Fitting a nanobody to a mixed hydrophobic and charged surface

The target, the bacterial UPF0235 protein HRbin37_00470, poses a problem of mixed chemistry. Its strands display aromatic and aliphatic side chains alongside lysines, and a neighboring loop carries acidic residues. A binder must cover the greasy parts without stranding a charge away from both water and a partner. The binder here is a 113-residue nanobody (VHH).

Target sequence: MPDPAEYFITKVIVQPKSTRDEIAGYENETLRVRVTSPPQQGKANERLREVIAREFKIPKSQVKILKGEKTRIKKILIQGITEDLFKSYIAKIAK

Starting nanobody: DVQLVESGGGLVQPGGSLRLSCAASESILHLLTMAWYRQGPGEQRELVAVIDTDGDTAYADSVKGRFTISRDNAKNMVYLLMSNLRPEDTAVYYCNRQNRDPWGQGTQVTVSS

Residues are numbered sequentially along each chain, not by an antibody scheme. All structures and effects on binding come from a computer model's assessment of the interface, and none is measured.

At the start, the nanobody's CDR2 lies against target K64, L66, K67, K75 and L77, while its framework and CDR3 meet the target's stretch from P4 to Y7. Every change is to the nanobody. Each variant is built on and compared with the reference, the best design up to that point, beginning with the starting sequence.

1. T33 in CDR1 rests against target Y7, and Y59 in CDR2 hydrogen-bonds through its backbone to target K64. True or false: T33M/Y59D makes the nanobody a weaker binder. Prediction: True, it becomes weaker, and the reference stands. M33 leaves Y7 for target I9, while D59 keeps the backbone bond. Binder L47 gains a backbone hydrogen bond to target P4, but D56 loses its packing on target L66, and A58 on target K64. The longer methionine may shift how the binder sits, although the two changes cannot be judged separately.

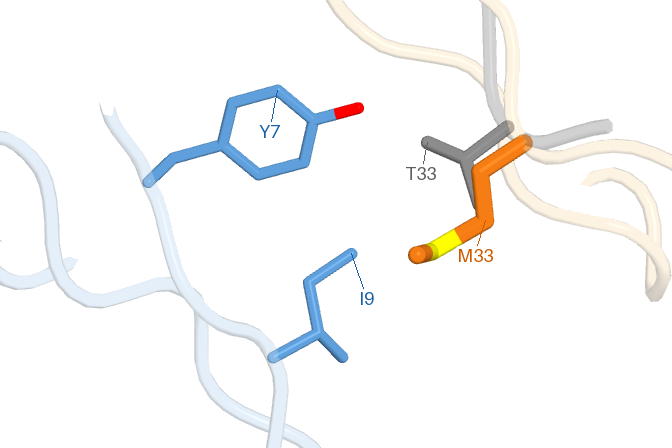
T33M beside target Y7 and I9, with the old side chain gray, the new one orange and target residues blue, as in all the close-ups. These views use one predicted model apiece and draw its polar contacts as dashes; some don't hold up in repeat predictions, and the text doesn't count them.

2. A35 in CDR1 grazes target Y7, D52 in CDR2 forms a salt bridge with target K75, and N99 in CDR3 hydrogen-bonds to target E6. How is binding affected by A35M/D52N/N99S? Prediction: Very negatively, so the reference is kept. The model cannot place this variant reliably, leaving no new contacts to read. Removing a charge, shortening a hydrogen-bonding side chain and adding bulk near Y7 could each contribute.

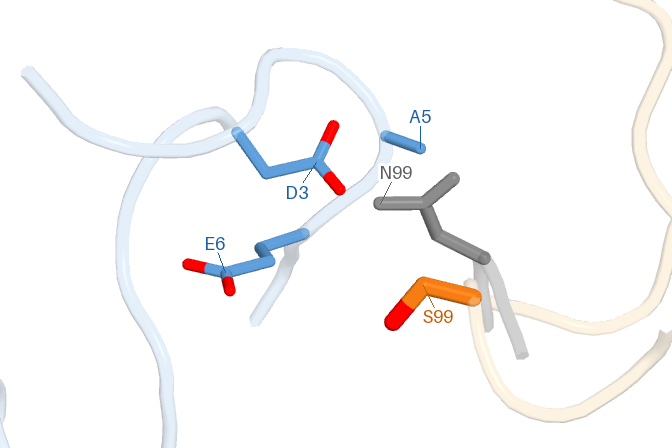
N99S with target D3, A5 and E6.

3. D54 in CDR2 also pairs with target K75. Would D54V make the binder better? Prediction: Probably not; it looks worse and is set aside. V54 only brushes the lysine, and the salt bridge is gone. Valine has nothing to offer an ammonium group, so this single change suggests that the charge at 54 is useful even with other aspartates nearby.

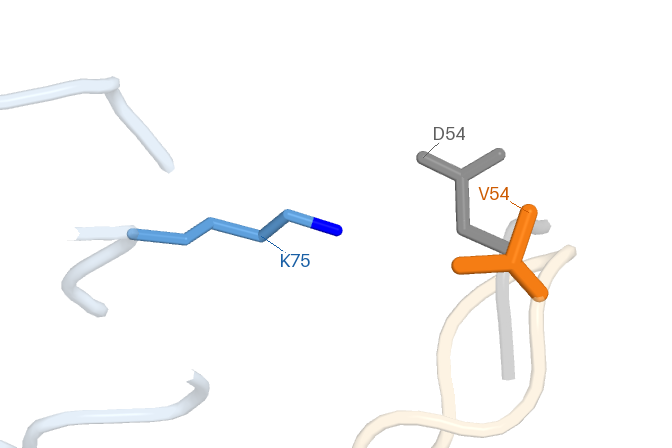
D54V next to target K75.

4. In CDR2, A58 packs against target K64 and L66, and Y59 makes its backbone hydrogen bond to K64. Is A58G/Y59D an upgrade over the reference? Prediction: Yes, it is an upgrade, and it becomes the reference. G58 has only faint contact with L66, but D59 keeps the backbone bond and adds a salt bridge to K64, which binder D61 gives up. D56 loses its packing on L66. In the framework, E46 now packs on target P4, while L47 bonds backbone to backbone with P4 and rests on target A5. Removing the methyl at 58 may let the binder settle so that D59 reaches the lysine. Y59D made no such bridge in variant 1, so the gain belongs to the pair.

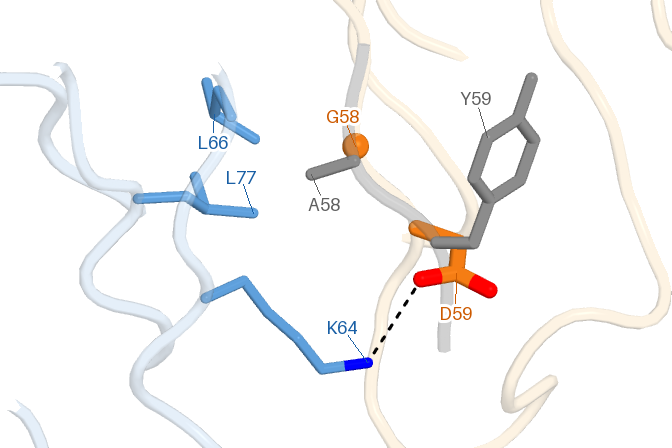
A58G/Y59D with target K64, L66 and L77.

5. D52 in CDR2 holds its salt bridge to target K75. State how D52E alters the interaction with the target. Prediction: The interaction is greatly diminished, and the reference stays. No trustworthy bound arrangement emerges. Glutamate preserves the charge and adds just one methylene, which suggests that the reach of the side chain matters here.

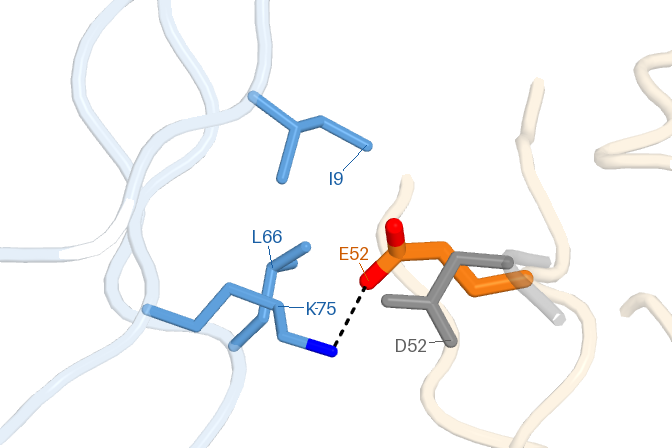
D52E among target I9, L66 and K75.

6. In CDR2, D54 pairs with target K75 and G58 skims target L66, while N99 in CDR3 hydrogen-bonds to target E6. True or false: D54H/G58D/N99V weakens binding. Prediction: True, it becomes much weaker and is dropped. The model finds no dependable pose. Histidine removes a negative charge, valine cannot hydrogen-bond through its side chain, and aspartate puts a charge near a leucine. Any of these could be responsible.

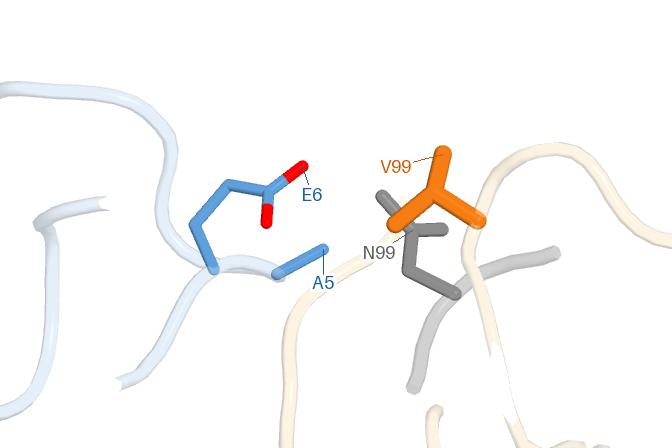
N99V with target A5 and E6, the variant superimposed on the reference's pose.

7. T57 in CDR2 makes only glancing contact with target L66. How is binding affected by T57G? Prediction: Positively, and this variant becomes the reference. G57 touches L66 just as lightly, so the contacts do not explain the gain. One possibility is that replacing a beta-branched residue with glycine lets the backbone relax between the charged positions 56 and 59.

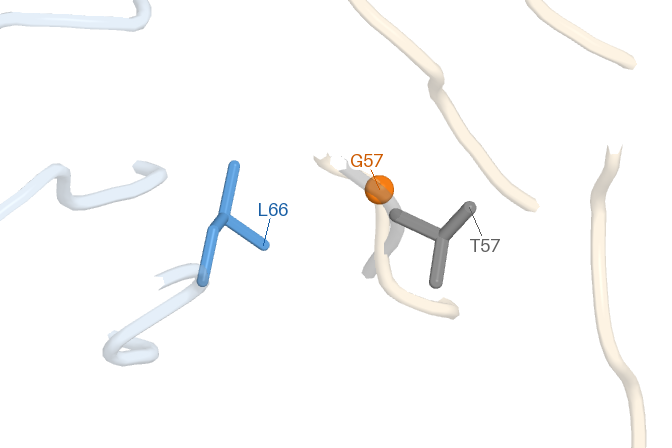
T57G near target L66.

8. With glycine now at 57, D52 still forms its salt bridge to target K75. Would D52E make this binder better? Prediction: Probably not; it looks worse, so aspartate stays. This time the contacts can be read: E52 keeps the salt bridge and packs against target I9 and K75, while binder D56 loses its packing on K75. The longer side chain may disturb its neighbor's fit around the lysine. The penalty is smaller than in variant 5, perhaps because G57 makes the loop more forgiving, but both backgrounds favor the shorter acid.

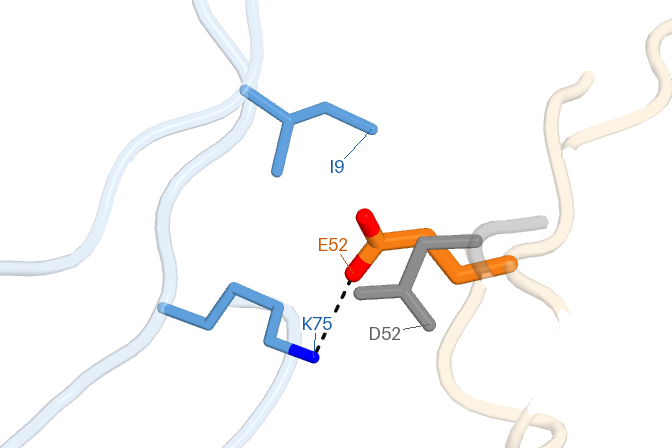
D52E with target I9 and K75.

9. In CDR1, M34 has no consistent contact with the target and A35 now packs on target Y7. D101 in CDR3 also lacks a regular partner. Is M34I/A35P/D101P an upgrade over the reference? Prediction: Yes, it is an upgrade, and all three changes are carried forward. P35 still packs on Y7, and neither I34 nor P101 engages the target steadily. Binder N99 gains packing on target A5, while Q98 loses its packing on Y7. Prolines may help fix the backbone in a suitable shape, but the contacts explain little and no single change can take the credit.

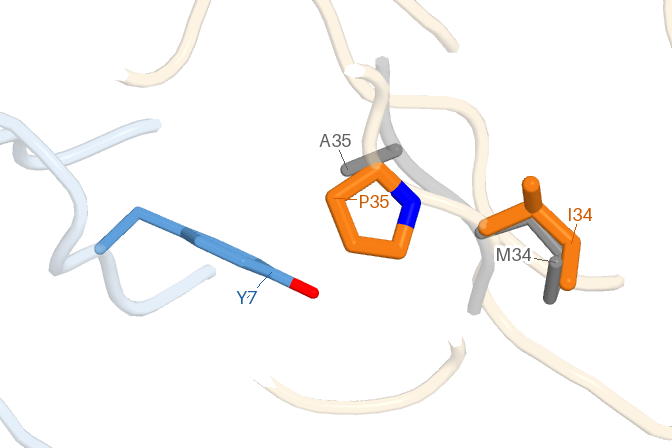
A35P and M34I with target Y7.

10. G58 in CDR2 lightly touches target K64 and L66. State how G58N alters the interaction with the target. Prediction: The interaction is greatly diminished, and glycine is retained. N58 grazes the same residues and target I65 without forming a hydrogen bond. So small a difference in contacts does not account for the loss. There may be little room against the target strand, or the backbone may prefer a shape that glycine adopts more easily.

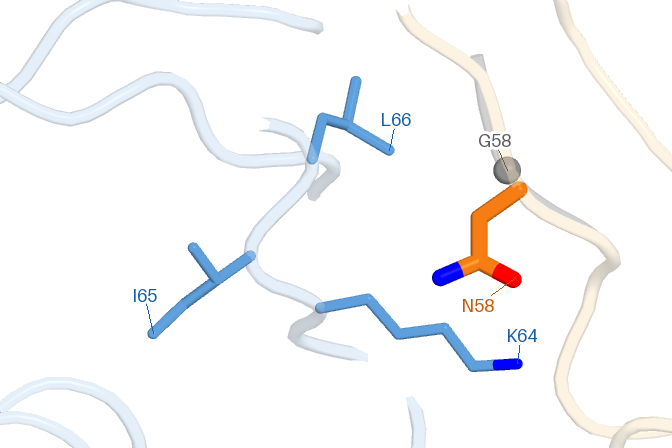
G58N alongside target K64, I65 and L66.

11. V50 in CDR2 packs into the hydrophobic patch of target Y7, I9 and L77. True or false: V50P makes the nanobody a weaker binder. Prediction: True, it becomes far weaker, and the reference holds. P50 keeps Y7 and L77 but no longer reaches I9. Farther away, binder E46 loses target P4 and N99 loses target A5. Proline lacks a backbone NH and fits poorly within a strand, so it may distort the binding face as well as cover less of the patch.

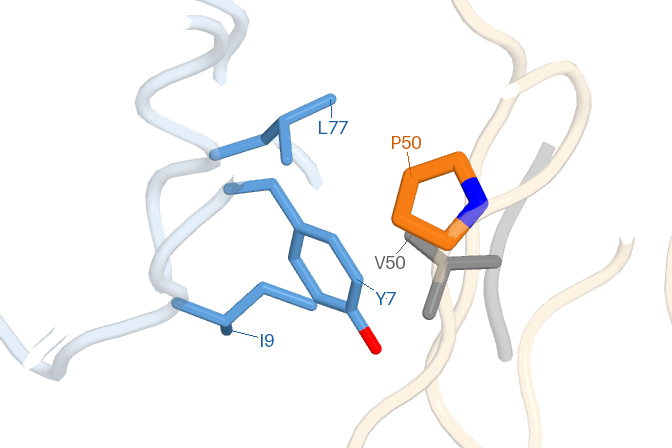
V50P against target Y7, I9 and L77.

12. In CDR2, D54 pairs with target K75, G57 brushes target L66, and G58 brushes both K64 and L66. How is binding affected by D54S/G57L/G58T? Prediction: Very negatively, and none of these changes is kept. The model gives no reliable placement. A lost charge and two filled glycine positions are all plausible causes, in line with variants 3, 7 and 10, but their shares are unknown.

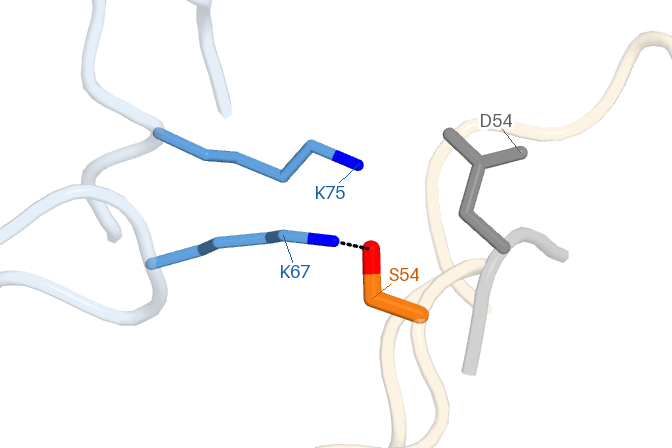
D54S with target K67 and K75.

13. D52 in CDR2 bridges to target K75, and N99 in CDR3 packs on target A5 and hydrogen-bonds to E6. Would D52G/N99A make the binder better? Prediction: Probably not; it looks far worse and is discarded. G52 has no lasting target contact, and binder D56 loses its packing on K75. A99 still rests on A5 but cannot bond to E6. Losing polar links in two separate regions probably explains the drop, though neither loss is isolated.

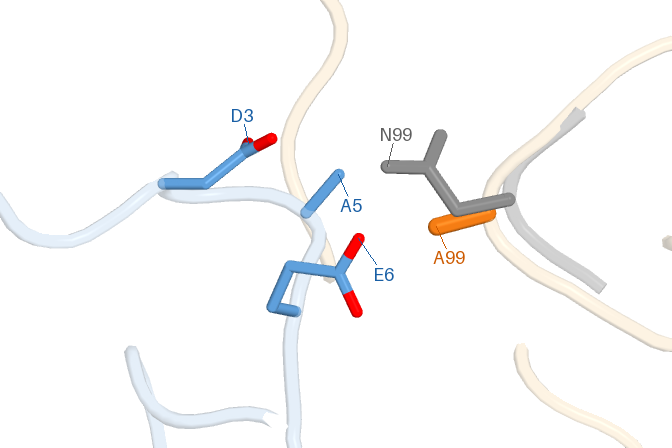
N99A with target D3, A5 and E6.

14. In CDR2, D52 and D56 form salt bridges with target K75, D56 also packs on K67 and K75, and G58 skims target K64 and L66. Is D52N/D56N/G58D an upgrade over the reference? Prediction: No, it is a large downgrade, and the reference remains. No convincing pose is found. The amides keep roughly the shape of the aspartates without their charge, and an acid at 58 evidently does not compensate. It may itself crowd the target strand.

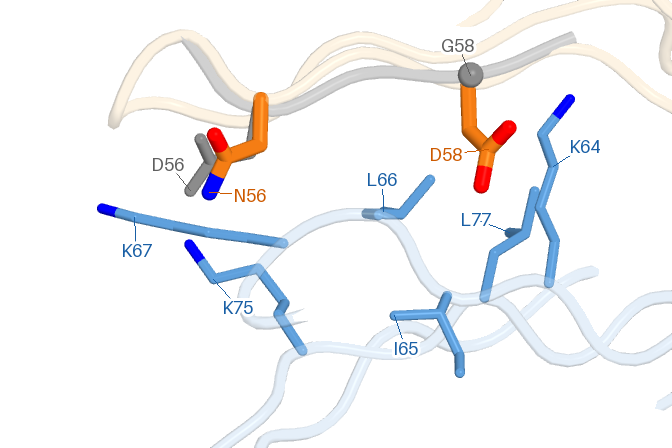
G58D and D56N with target K64, I65, L66, K67, K75 and L77, the variant superimposed on the reference's pose.

15. P35 in CDR1 packs on target Y7. In CDR2, G55 has no regular target contact, and D59 holds target K64 by a backbone hydrogen bond and a salt bridge. State how P35A/G55A/D59Y alters the interaction. Prediction: The interaction is greatly diminished, so the reference is unchanged. A35 still packs on Y7 and A55 stays uninvolved, but Y59 loses both links and only grazes target K64, L77 and Q79. Binder D61 turns from target S61 to pair with K64, D56 loses its packing on K75, and N99 gains packing on target E6. The lost grip at 59 is a likely contributor, although alanine at 55 could also strain the CDR2 turn.

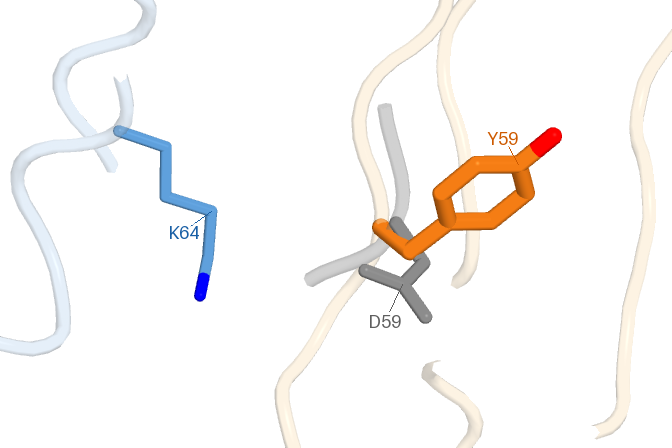
D59Y beside target K64.

16. In CDR2, D52 pairs with target K75, and D59 binds target K64 through both backbone and side chain. True or false: D52W/D59Q weakens binding. Prediction: True, it becomes much weaker and is not adopted. The model cannot settle on a bound pose. Each lysine loses an acidic partner, and tryptophan is probably too large for a position that already disfavors glutamate.

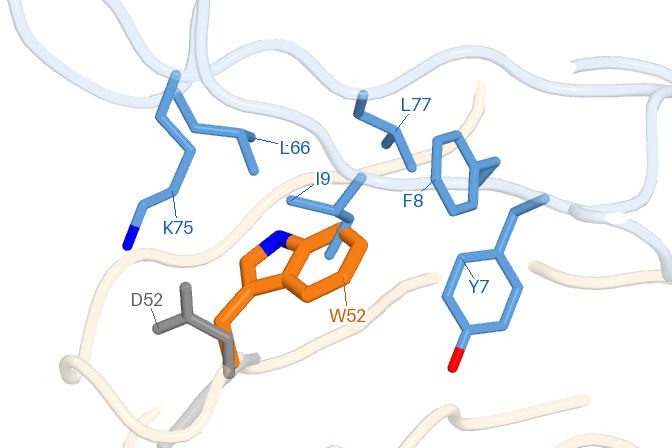
D52W with target Y7, F8, I9, L66, K75 and L77, the variant superimposed on the reference's pose.

The best design overall is variant 9, which carries M34I/A35P/T57G/A58G/Y59D/D101P relative to the start. It is predicted to bind far better than the starting nanobody, and its interface is modelled with confidence.

Final nanobody: DVQLVESGGGLVQPGGSLRLSCAASESILHLLTIPWYRQGPGEQRELVAVIDTDGDGGDADSVKGRFTISRDNAKNMVYLLMSNLRPEDTAVYYCNRQNRPPWGQGTQVTVSS

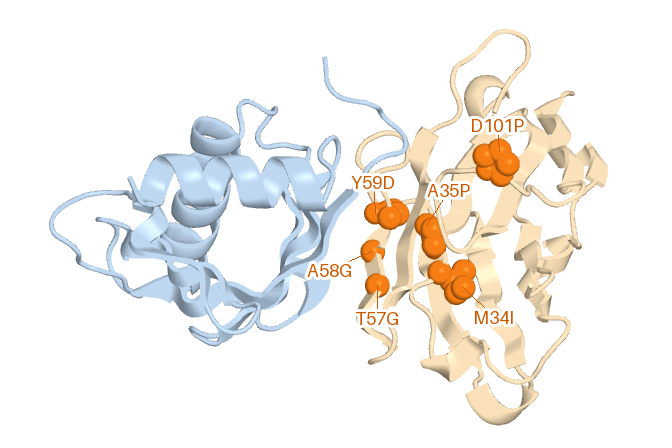
The whole final complex, with the target pale blue, the binder pale orange and side chains that differ from the start shown as orange spheres.

For this target, the predictions favor a compact hydrophobic center flanked by short acids. Binder V50 covers target Y7, I9 and L77, with T33, P35 and L47 also around Y7. Target K75 is met by aspartates at 52, 54 and 56, of which the first two are supported by single changes. Target K64 is met by the backbone and carboxylate of D59, with glycines at 57 and 58 favored alongside.

At the target's N-terminal loop, binder Y37, Q44, E46 and L47 cover P4 and A5, and N99 hydrogen-bonds to E6. At another edge, binder D61 bonds to target S61 and Q79. These contacts are less well tested, since the framework positions are never varied and N99 changes only in combination.

The predictions argue against removing the charges that face the lysines, lengthening the acid at 52, adding bulk at 57 or 58, and putting proline at 50. Around the lysines, they favor placing a charge precisely over adding contact with a larger side chain.